Designing a minibinder against an IrrE N-terminal-like domain

The target is an IrrE N-terminal-like domain-containing protein, possibly just one domain of it: MGIEELDYLKHYKPTETELRMSESLISHGVTKPAHLETEKIQIAYRVLVMEMDFPSASFGRLGIVLKKGITGERYKNDFYHEFAHWLGHSGNQLQMSKQQKLAQEMQAEQMSLYLRIPYHMLNLVDFSSEDCIIEIADIFGVPIELAKRRLKKIEDNVLCHYDKDADLIHANKII

The starting binder has 71 residues: MKLKFSRQEKEEYRPVFEFIADAIKAKNGKVDQEELRKQFRKILRKILKARGIDVDDDDVLDAGIDEILAD

This is the structural model for those sequences.
Amino acid sequence: MGIEELDYLKHYKPTETELRMSESLISHGVTKPAHLETEKIQIAYRVLVMEMDFPSASFGRLGIVLKKGITGERYKNDFYHEFAHWLGHSGNQLQMSKQQKLAQEMQAEQMSLYLRIPYHMLNLVDFSSEDCIIEIADIFGVPIELAKRRLKKIEDNVLCHYDKDADLIHANKII
Amino acid sequence: MKLKFSRQEKEEYRPVFEFIADAIKAKNGKVDQEELRKQFRKILRKILKARGIDVDDDDVLDAGIDEILAD
Repeated sequence: MGIEELDYLKHYKPTETELRMSESLISHGVTKPAHLETEKIQIAYRVLVMEMDFPSASFGRLGIVLKKGITGERYKNDFYHEFAHWLGHSGNQLQMSKQQKLAQEMQAEQMSLYLRIPYHMLNLVDFSSEDCIIEIADIFGVPIELAKRRLKKIEDNVLCHYDKDADLIHANKII
Repeated sequence: MKLKFSRQEKEEYRPVFEFIADAIKAKNGKVDQEELRKQFRKILRKILKARGIDVDDDDVLDAGIDEILAD
């Protein structure tokens, strides 16, 4: 870490959604990255998961369907996307208008990001590292692209709240 | 044995039935009713098993499907 580097978590203020996702995970015993494996989440939440020869979908309170034959990263992405819908109790997506579906898809993507790289595990990451993105991807088992997205949100959060604390650092060192 | 479903359960299951029909149509161009019912039986059996109801008899499941789809 460089001279007088920001404590990234010192100024971090989780969003309401981010906090709710971590509270949910903690209440289900999900406190370590290993607990984020899809099978572990399925067991912890007792969510019914059905693998069928159909596109992935959330069936409201009934459970979720994942398309049969999807493996690896595609499977994890689909699982968490549909799990976010199931957890959100946003109603049966099969009965929604186009506008309702769009809003809930955006919410589900945001929820998925916070479920896969959750606030309560961020202390495992060395944010001062030049390879921070790779470290996030390794720790949480996520693709580089998702790690980048999460890091961007973290950096924006820290900078926003650091700036509100009266411009304490000469800006040229942070850039 | 006869399966009974609440109004709320019927309202939840009917969109699943239609989803399966749409998926079959997208894959095959048409909706084979035998395939639709077969797939819905698979899903219904899994949902019921998660509720603690283990149904082995396809005739029982088919009667349940008829009740779900009835008014």

The site on the target combines strand residues Met50, Glu51, Met52, Ala57, Phe59, Leu62 and Val65 with loop residues Leu48, Asp53, Phe54, Pro55, Ser56, Arg61 and Lys68. It is largely nonpolar, with a few charges, and the binder meets it with two helices. Every structure here, and every rise or fall in binding, is a computational estimate rather than a measurement. Each mutant carries one or more swaps in the binder and is compared with the parent sequence, meaning the best design so far.

1. Might the I47Y mutant be expected to bind the target more poorly? Result: yes, much poorer binding is expected. Ile47, on the binder's second helix, rests against the target's Leu62. With tyrosine there, no reliable bound arrangement emerges. The larger ring may be hard to accommodate among these particular neighbours, but there are no dependable new contacts to check that against. The parent sequence stays.

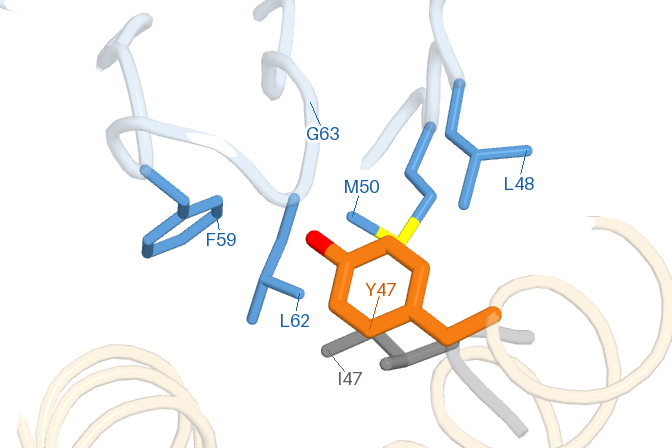
The I47Y swap near target Leu48, Met50, Phe59 and Leu62, with the old side chain in gray, the new one in orange and target residues in blue. Dashes in these pictures mark polar contacts in a single prediction; the discussion ignores those that don't recur across predictions.

2. Would R7K be a gain or a loss for predicted binding? Result: a large loss. Arg7, on the first helix, has no lasting contact with the target, and lysine keeps its positive charge. Yet the mutant cannot be placed on the target with confidence, and it is dropped. The contacts do not explain this.

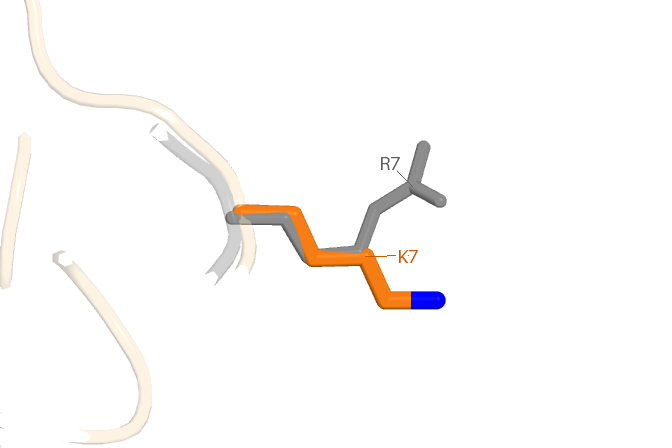
The R7K swap laid onto the parent's pose, with no target residue near enough to draw.

3. Judge the I43F mutant: does predicted binding drop? Result: no, it climbs sharply. Ile43, on the second helix, touches target Met50, Met52, Phe54 and Phe59. Phenylalanine keeps Met50 and reaches Leu62 and Val65 instead of the others, suggesting that its long, flat side chain fills this nonpolar patch better. Nearby, binder Ala23 meets target Pro55, binder Lys46 takes over Met52 from Lys42, and the salt bridge to target Asp53 passes from binder Lys27 to Lys42. This mutant becomes the parent sequence.

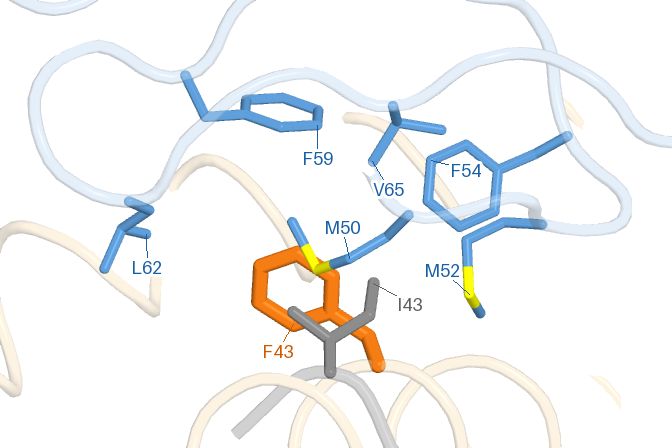
The I43F swap among target Met50, Met52, Phe54, Phe59, Leu62 and Val65.

4. Would K46Y be expected to disrupt binding? Result: yes, severely. Lys46, on the second helix, lies against target Met50 and Met52, a reminder that lysine offers a flexible hydrocarbon stem as well as a charge. The tyrosine mutant has no trustworthy pose, perhaps because a rigid ring cannot stand in for that slender, charged side chain. The swap is discarded.

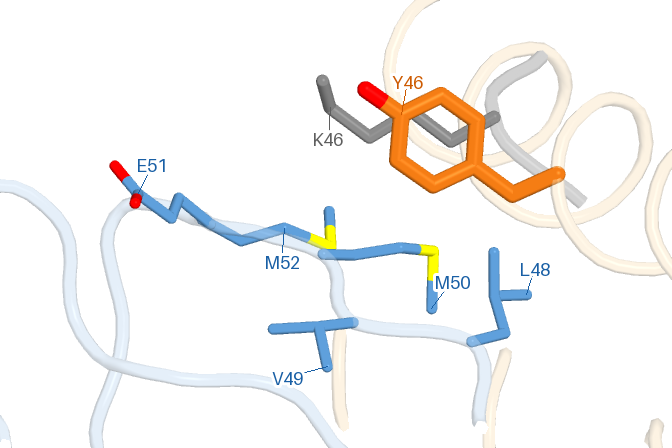
The K46Y swap beside target residues Leu48 through Met52.

5. Might the A23V mutant be predicted to bind more poorly? Result: yes, far more poorly. Ala23, on the first helix, sits against target Pro55, and with valine the complex no longer settles convincingly. Valine is bulkier and less at home in a helix, so either crowding or helix strain could be responsible. Alanine stays.

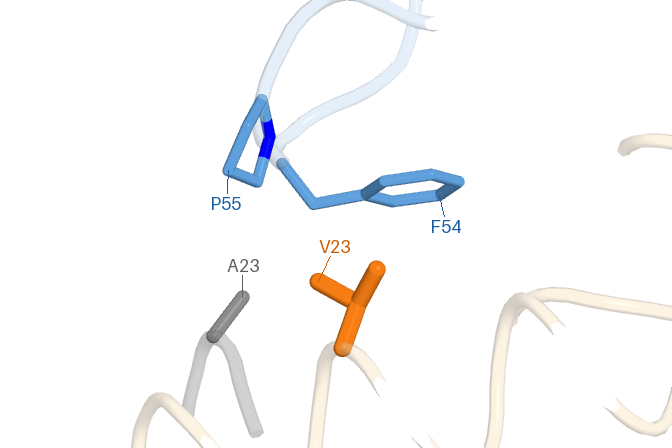
The A23V swap next to target Phe54 and Pro55.

6. Would P15L/K42W be a gain or a loss for modelled binding? Result: a heavy loss. In the parent sequence, Pro15 on the first helix only grazes target Leu94, while Lys42 on the second pairs with target Asp53. Tryptophan replaces that charge with a very large ring, and the mutant lacks a credible binding mode. Neither swap can be blamed separately, and neither is kept.

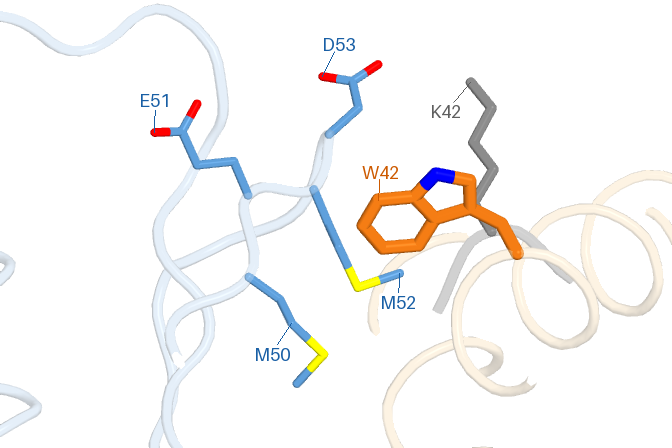
The K42W swap beside target Met50, Glu51, Met52 and Asp53.

7. Judge the F43D mutant: does computed binding drop? Result: yes, steeply. Phe43 nestles against target Met50, Leu62 and Val65, whereas the aspartate mutant finds no dependable position on the target. A short, charged side chain would leave the patch unfilled and give up water without gaining a partner, which probably accounts for the loss. Phenylalanine stays.

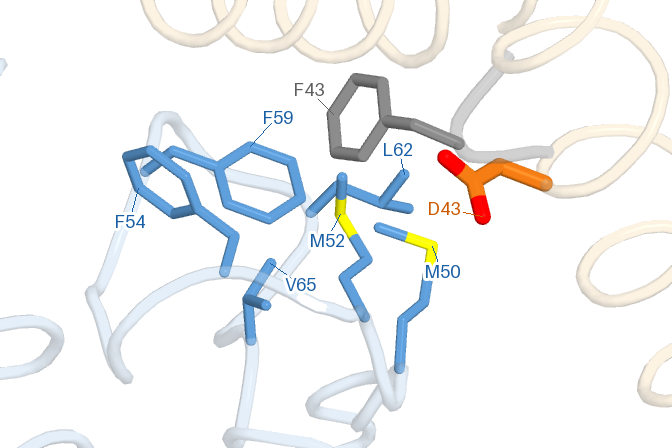
The F43D swap among target Met50, Met52, Phe54, Phe59, Leu62 and Val65.

8. Would I47D/R51K disrupt predicted binding? Result: yes, badly. On the second helix, Ile47 now touches target Met50 and Leu62, and Arg51 sits near the similarly charged target Arg61. Lysine keeps that positive charge, while aspartate brings a negative one to a greasy surface. The latter seems the likelier problem, but the swaps come together and the mutant's placement is uncertain. Both are dropped.

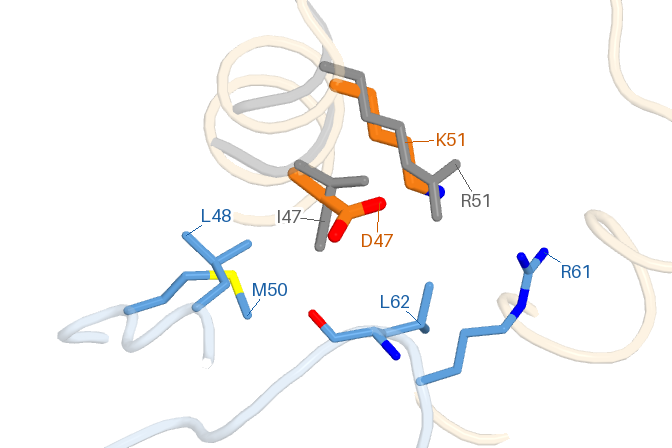
The I47D/R51K swaps laid onto the parent's pose, near target Leu48, Met50, Arg61 and Leu62.

9. Might the F19V/R51S mutant be expected to bind more poorly? Result: yes, by a wide margin. Phe19, on the first helix, spreads across target Phe54, Pro55, Ala57 and Phe59, a span valine is unlikely to cover. Serine at binder position 51 removes the positive charge near target Arg61, but any relief is not enough, and no convincing complex forms. Losing the ring is a plausible cause, though it is not tested alone. The parent sequence is unchanged.

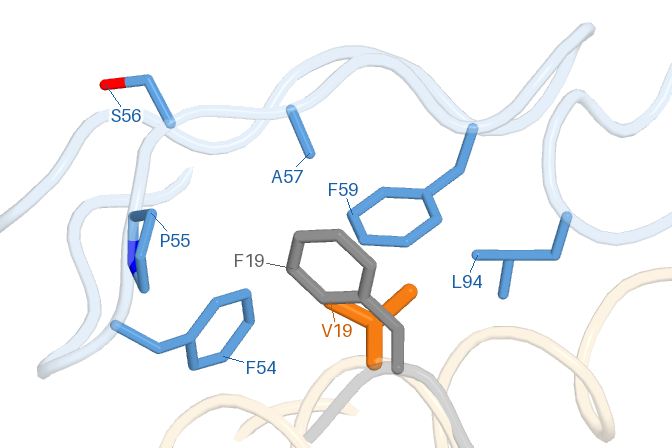
The F19V swap facing target Phe54, Pro55, Ser56, Ala57, Phe59 and Leu94.

10. Would K42Y/F43L be a gain or a loss for predicted binding? Result: a large loss. Tyr42 leans on target Met52 and gives up the salt bridge to Asp53. Leu43 keeps target Met50 but touches Met52 and Phe59 in place of Leu62 and Val65, much as the original isoleucine did. Binder Ala23 shifts from Pro55 to Phe54, Lys46 loses Met52, and Ile47 picks up Leu48. The shorter reach at position 43 may matter, although this pair cannot establish it. Neither swap is retained.

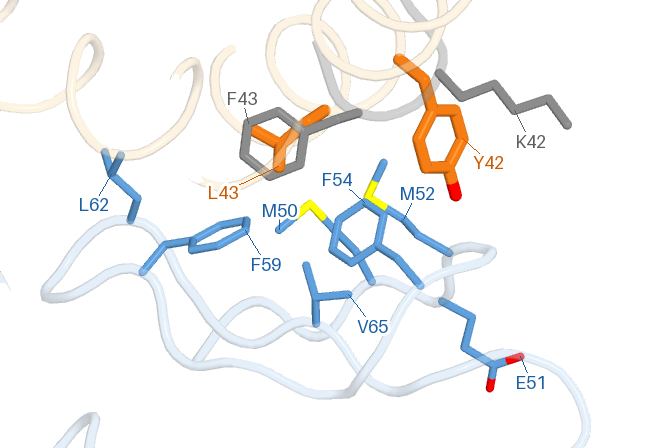
The K42Y/F43L swaps near target Met50, Met52, Phe54, Phe59, Leu62 and Val65.

11. Judge the I20L/Q39E mutant: does modelled binding drop? Result: yes, a long way. Ile20 on the first helix contacts target Phe54, and Gln39 on the second brushes Met52, Asp53 and Phe54. Leucine changes the shape presented to Phe54, and glutamate adds a negative charge near Asp53. Either could hurt, and with no reliable structure for the mutant the cause stays open. Both are set aside.

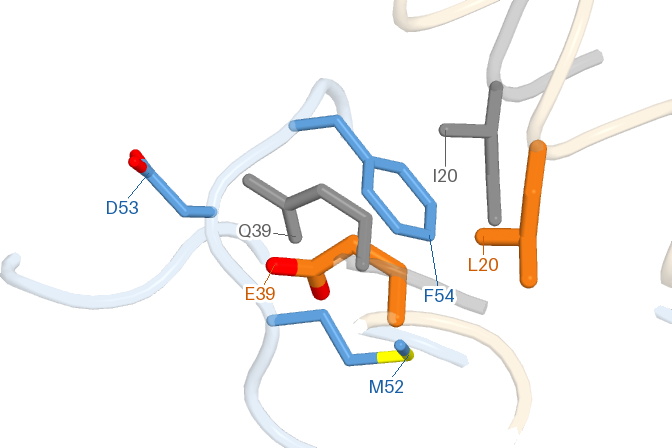
The I20L/Q39E swaps around target Met52, Asp53 and Phe54.

12. Would P15V be expected to disrupt binding? Result: no, it should enhance binding. Pro15 only skims target Leu94, and Val15 only skims target Phe59, so the contacts explain little. Proline lacks the backbone NH that a helix uses for hydrogen bonding, and replacing it may steady the first helix. If so, that benefit was not enough to rescue P15L/K42W. P15V joins the parent sequence.

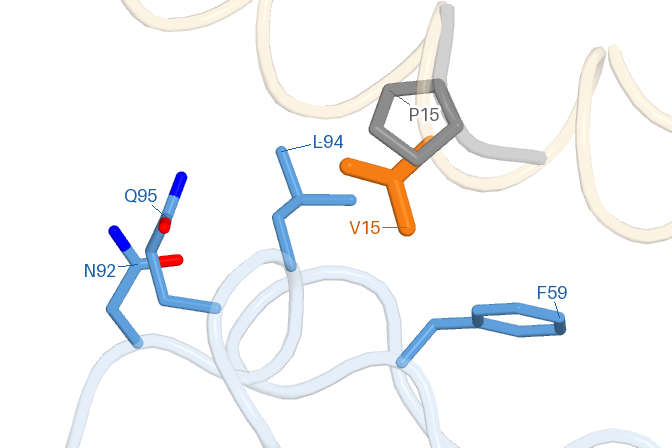
The P15V swap near target Phe59, Asn92, Leu94 and Gln95.

13. Might the E12Y/F43Y mutant be predicted to bind more poorly? Result: yes, much more poorly. Glu12, on the first helix, forms a salt bridge with target Arg61 and touches Leu62, and tyrosine removes its charge. At position 43, tyrosine adds a hydroxyl to the ring that meets target Met50, Leu62 and Val65. Either the lost pairing or a poorly satisfied hydroxyl could explain why no secure pose appears. Neither swap goes forward.

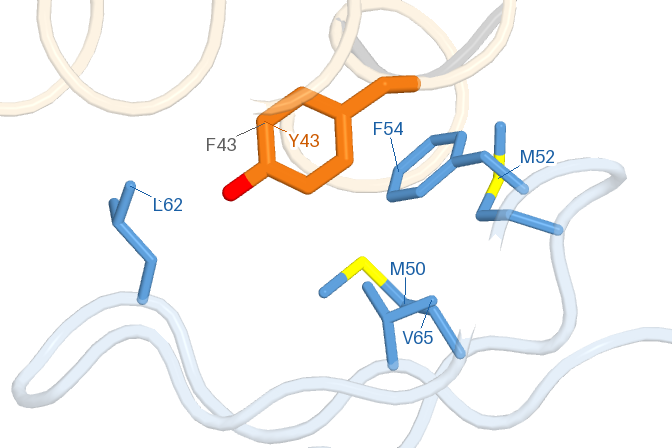
The F43Y swap laid onto the parent's pose, among target Met50, Met52, Phe54, Leu62 and Val65.

14. Would K46M be a gain or a loss for computed binding? Result: a large loss. Methionine touches target Met50 and Met52 just as lysine does, but the surrounding fit changes. Binder Phe43 loses Leu62 and Val65, and Phe19 loses Pro55, while Glu12 adds packing against Arg61 and Lys42 against Met52. Together with K46Y, this suggests that lysine supplies something beyond nonpolar contact, possibly through its charged tip. Lysine stays.

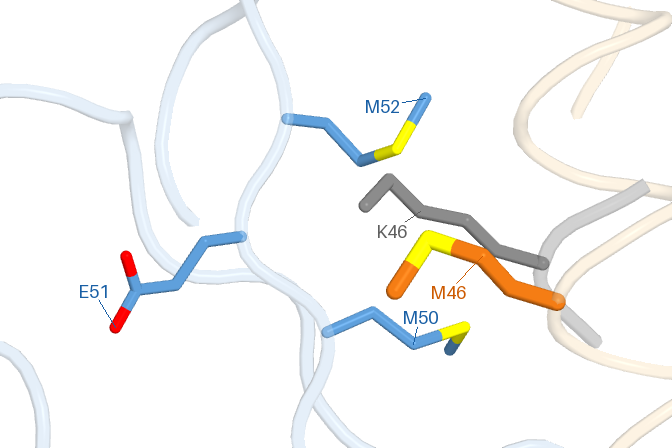
The K46M swap beside target Met50, Glu51 and Met52.

15. Judge the K42D/I47Y mutant: does predicted binding drop? Result: no, it climbs. Tyr47 keeps isoleucine's contacts with target Met50 and Leu62 and extends to Leu48, while binder Phe43 gains target Phe54. Asp42 trades a salt bridge for a like charge near target Asp53, which looks unfavorable. Broader nonpolar packing may outweigh that cost, but neither swap is isolated here. I47Y alone fared far worse in the starting binder, so its effect appears to depend on the surrounding sequence, which now also includes Val15 and Phe43. Both swaps enter the parent sequence.

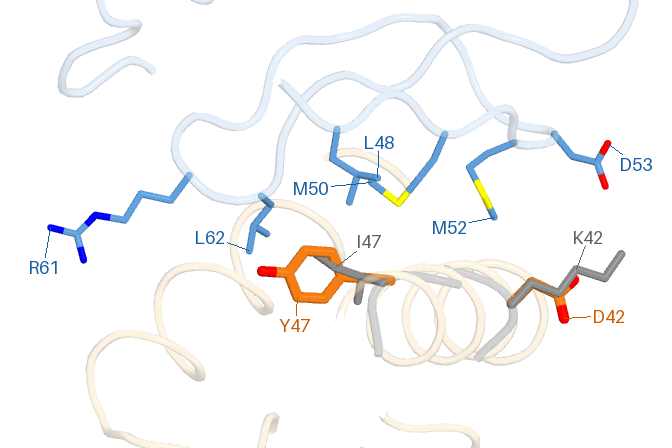
The K42D/I47Y swaps near target Leu48, Met50, Met52, Asp53, Arg61 and Leu62.

16. Would F43L disrupt predicted binding? Result: yes, strongly. Leucine keeps target Met50 and Phe54 and adds Met52, but lets go of Leu62 and Val65. Binder Asp42 is no longer close to target Asp53, yet this does not make up the difference. The swap stands alone this time, supporting the inference that position 43 needs phenylalanine's reach as well as its nonpolar character. Phenylalanine stays.

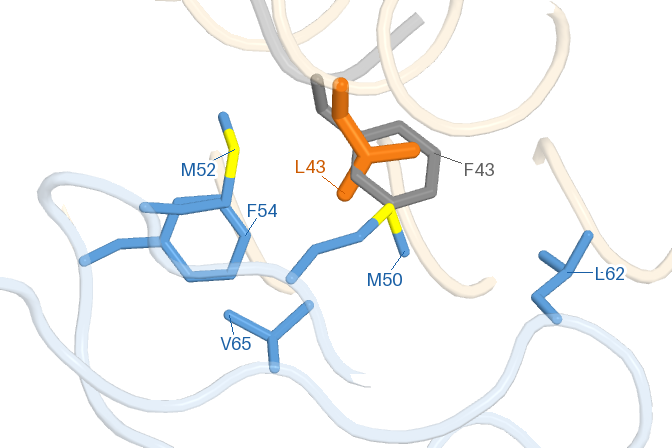
The F43L swap among target Met50, Met52, Phe54, Leu62 and Val65.

17. Might the F19W/I20A mutant be expected to bind more poorly? Result: yes, poorer binding is expected, though the loss is less severe than the earlier ones. Trp19 keeps target Phe54, Ala57 and Phe59, and exchanges packing on Pro55 for a hydrogen bond to its backbone. Ala20 still touches Phe54, with less surface to offer. Binder Val15 settles against Phe59 and Phe43 gains Met52, but Phe43 loses Leu62 and Lys46 loses Met50. The rearrangement may cost more than the hydrogen bond returns, though the swaps cannot be judged apart. Neither is kept.

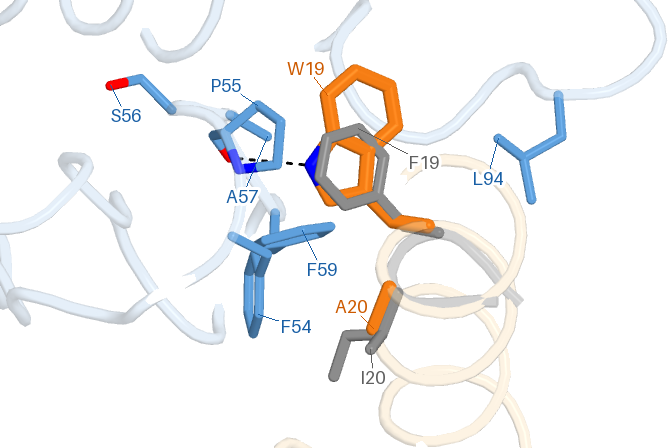
The F19W/I20A swaps facing target Phe54, Pro55, Ser56, Ala57, Phe59 and Leu94.

The best design overall is P15V/K42D/I43F/I47Y, which has a confidently modelled interface and is predicted to bind far better than the starting binder: MKLKFSRQEKEEYRVVFEFIADAIKAKNGKVDQEELRKQFRDFLRKYLKARGIDVDDDDVLDAGIDEILAD

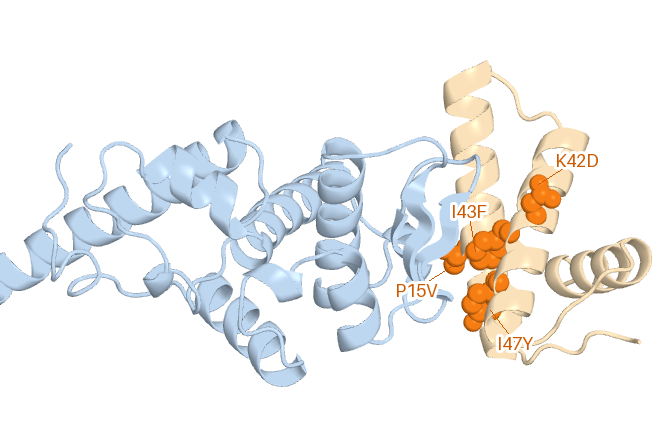
The final complex, with the target in pale blue, the binder in pale orange and the side chains that differ from the start as orange spheres.

What does this target want from a binder? The predictions favor close nonpolar packing from both helices. On the binder's second helix, the clearest preference is for Phe43, spanning target Met50, Phe54, Leu62 and Val65. Tyr47 covers target Leu48, Met50 and Leu62, though it is favored only in the later sequence, alongside Asp42. Lys46 is worth keeping despite the nearby target Lys68: it lies along Met50 and Met52 and, in the final model, hydrogen-bonds to the backbone of Glu51.

On the binder's first helix, the predictions favor valine over proline at position 15 and a small alanine at 23 against target Pro55. The best design also retains Phe19 and Ile20 around target Phe54, Val16 on Phe59, Glu12 and Tyr13 on Leu62, and a hydrogen bond from Gln8 to Arg61, although none of these is tested alone. A salt bridge to target Asp53 appears dispensable.

The predictions argue against shorter or charged side chains at binder position 43, tyrosine or methionine at 46, valine at 23 and, less certainly, a negative charge at 47 or a small residue at 19. They also warn against assuming that a mild swap outside the interface, such as R7K, is harmless.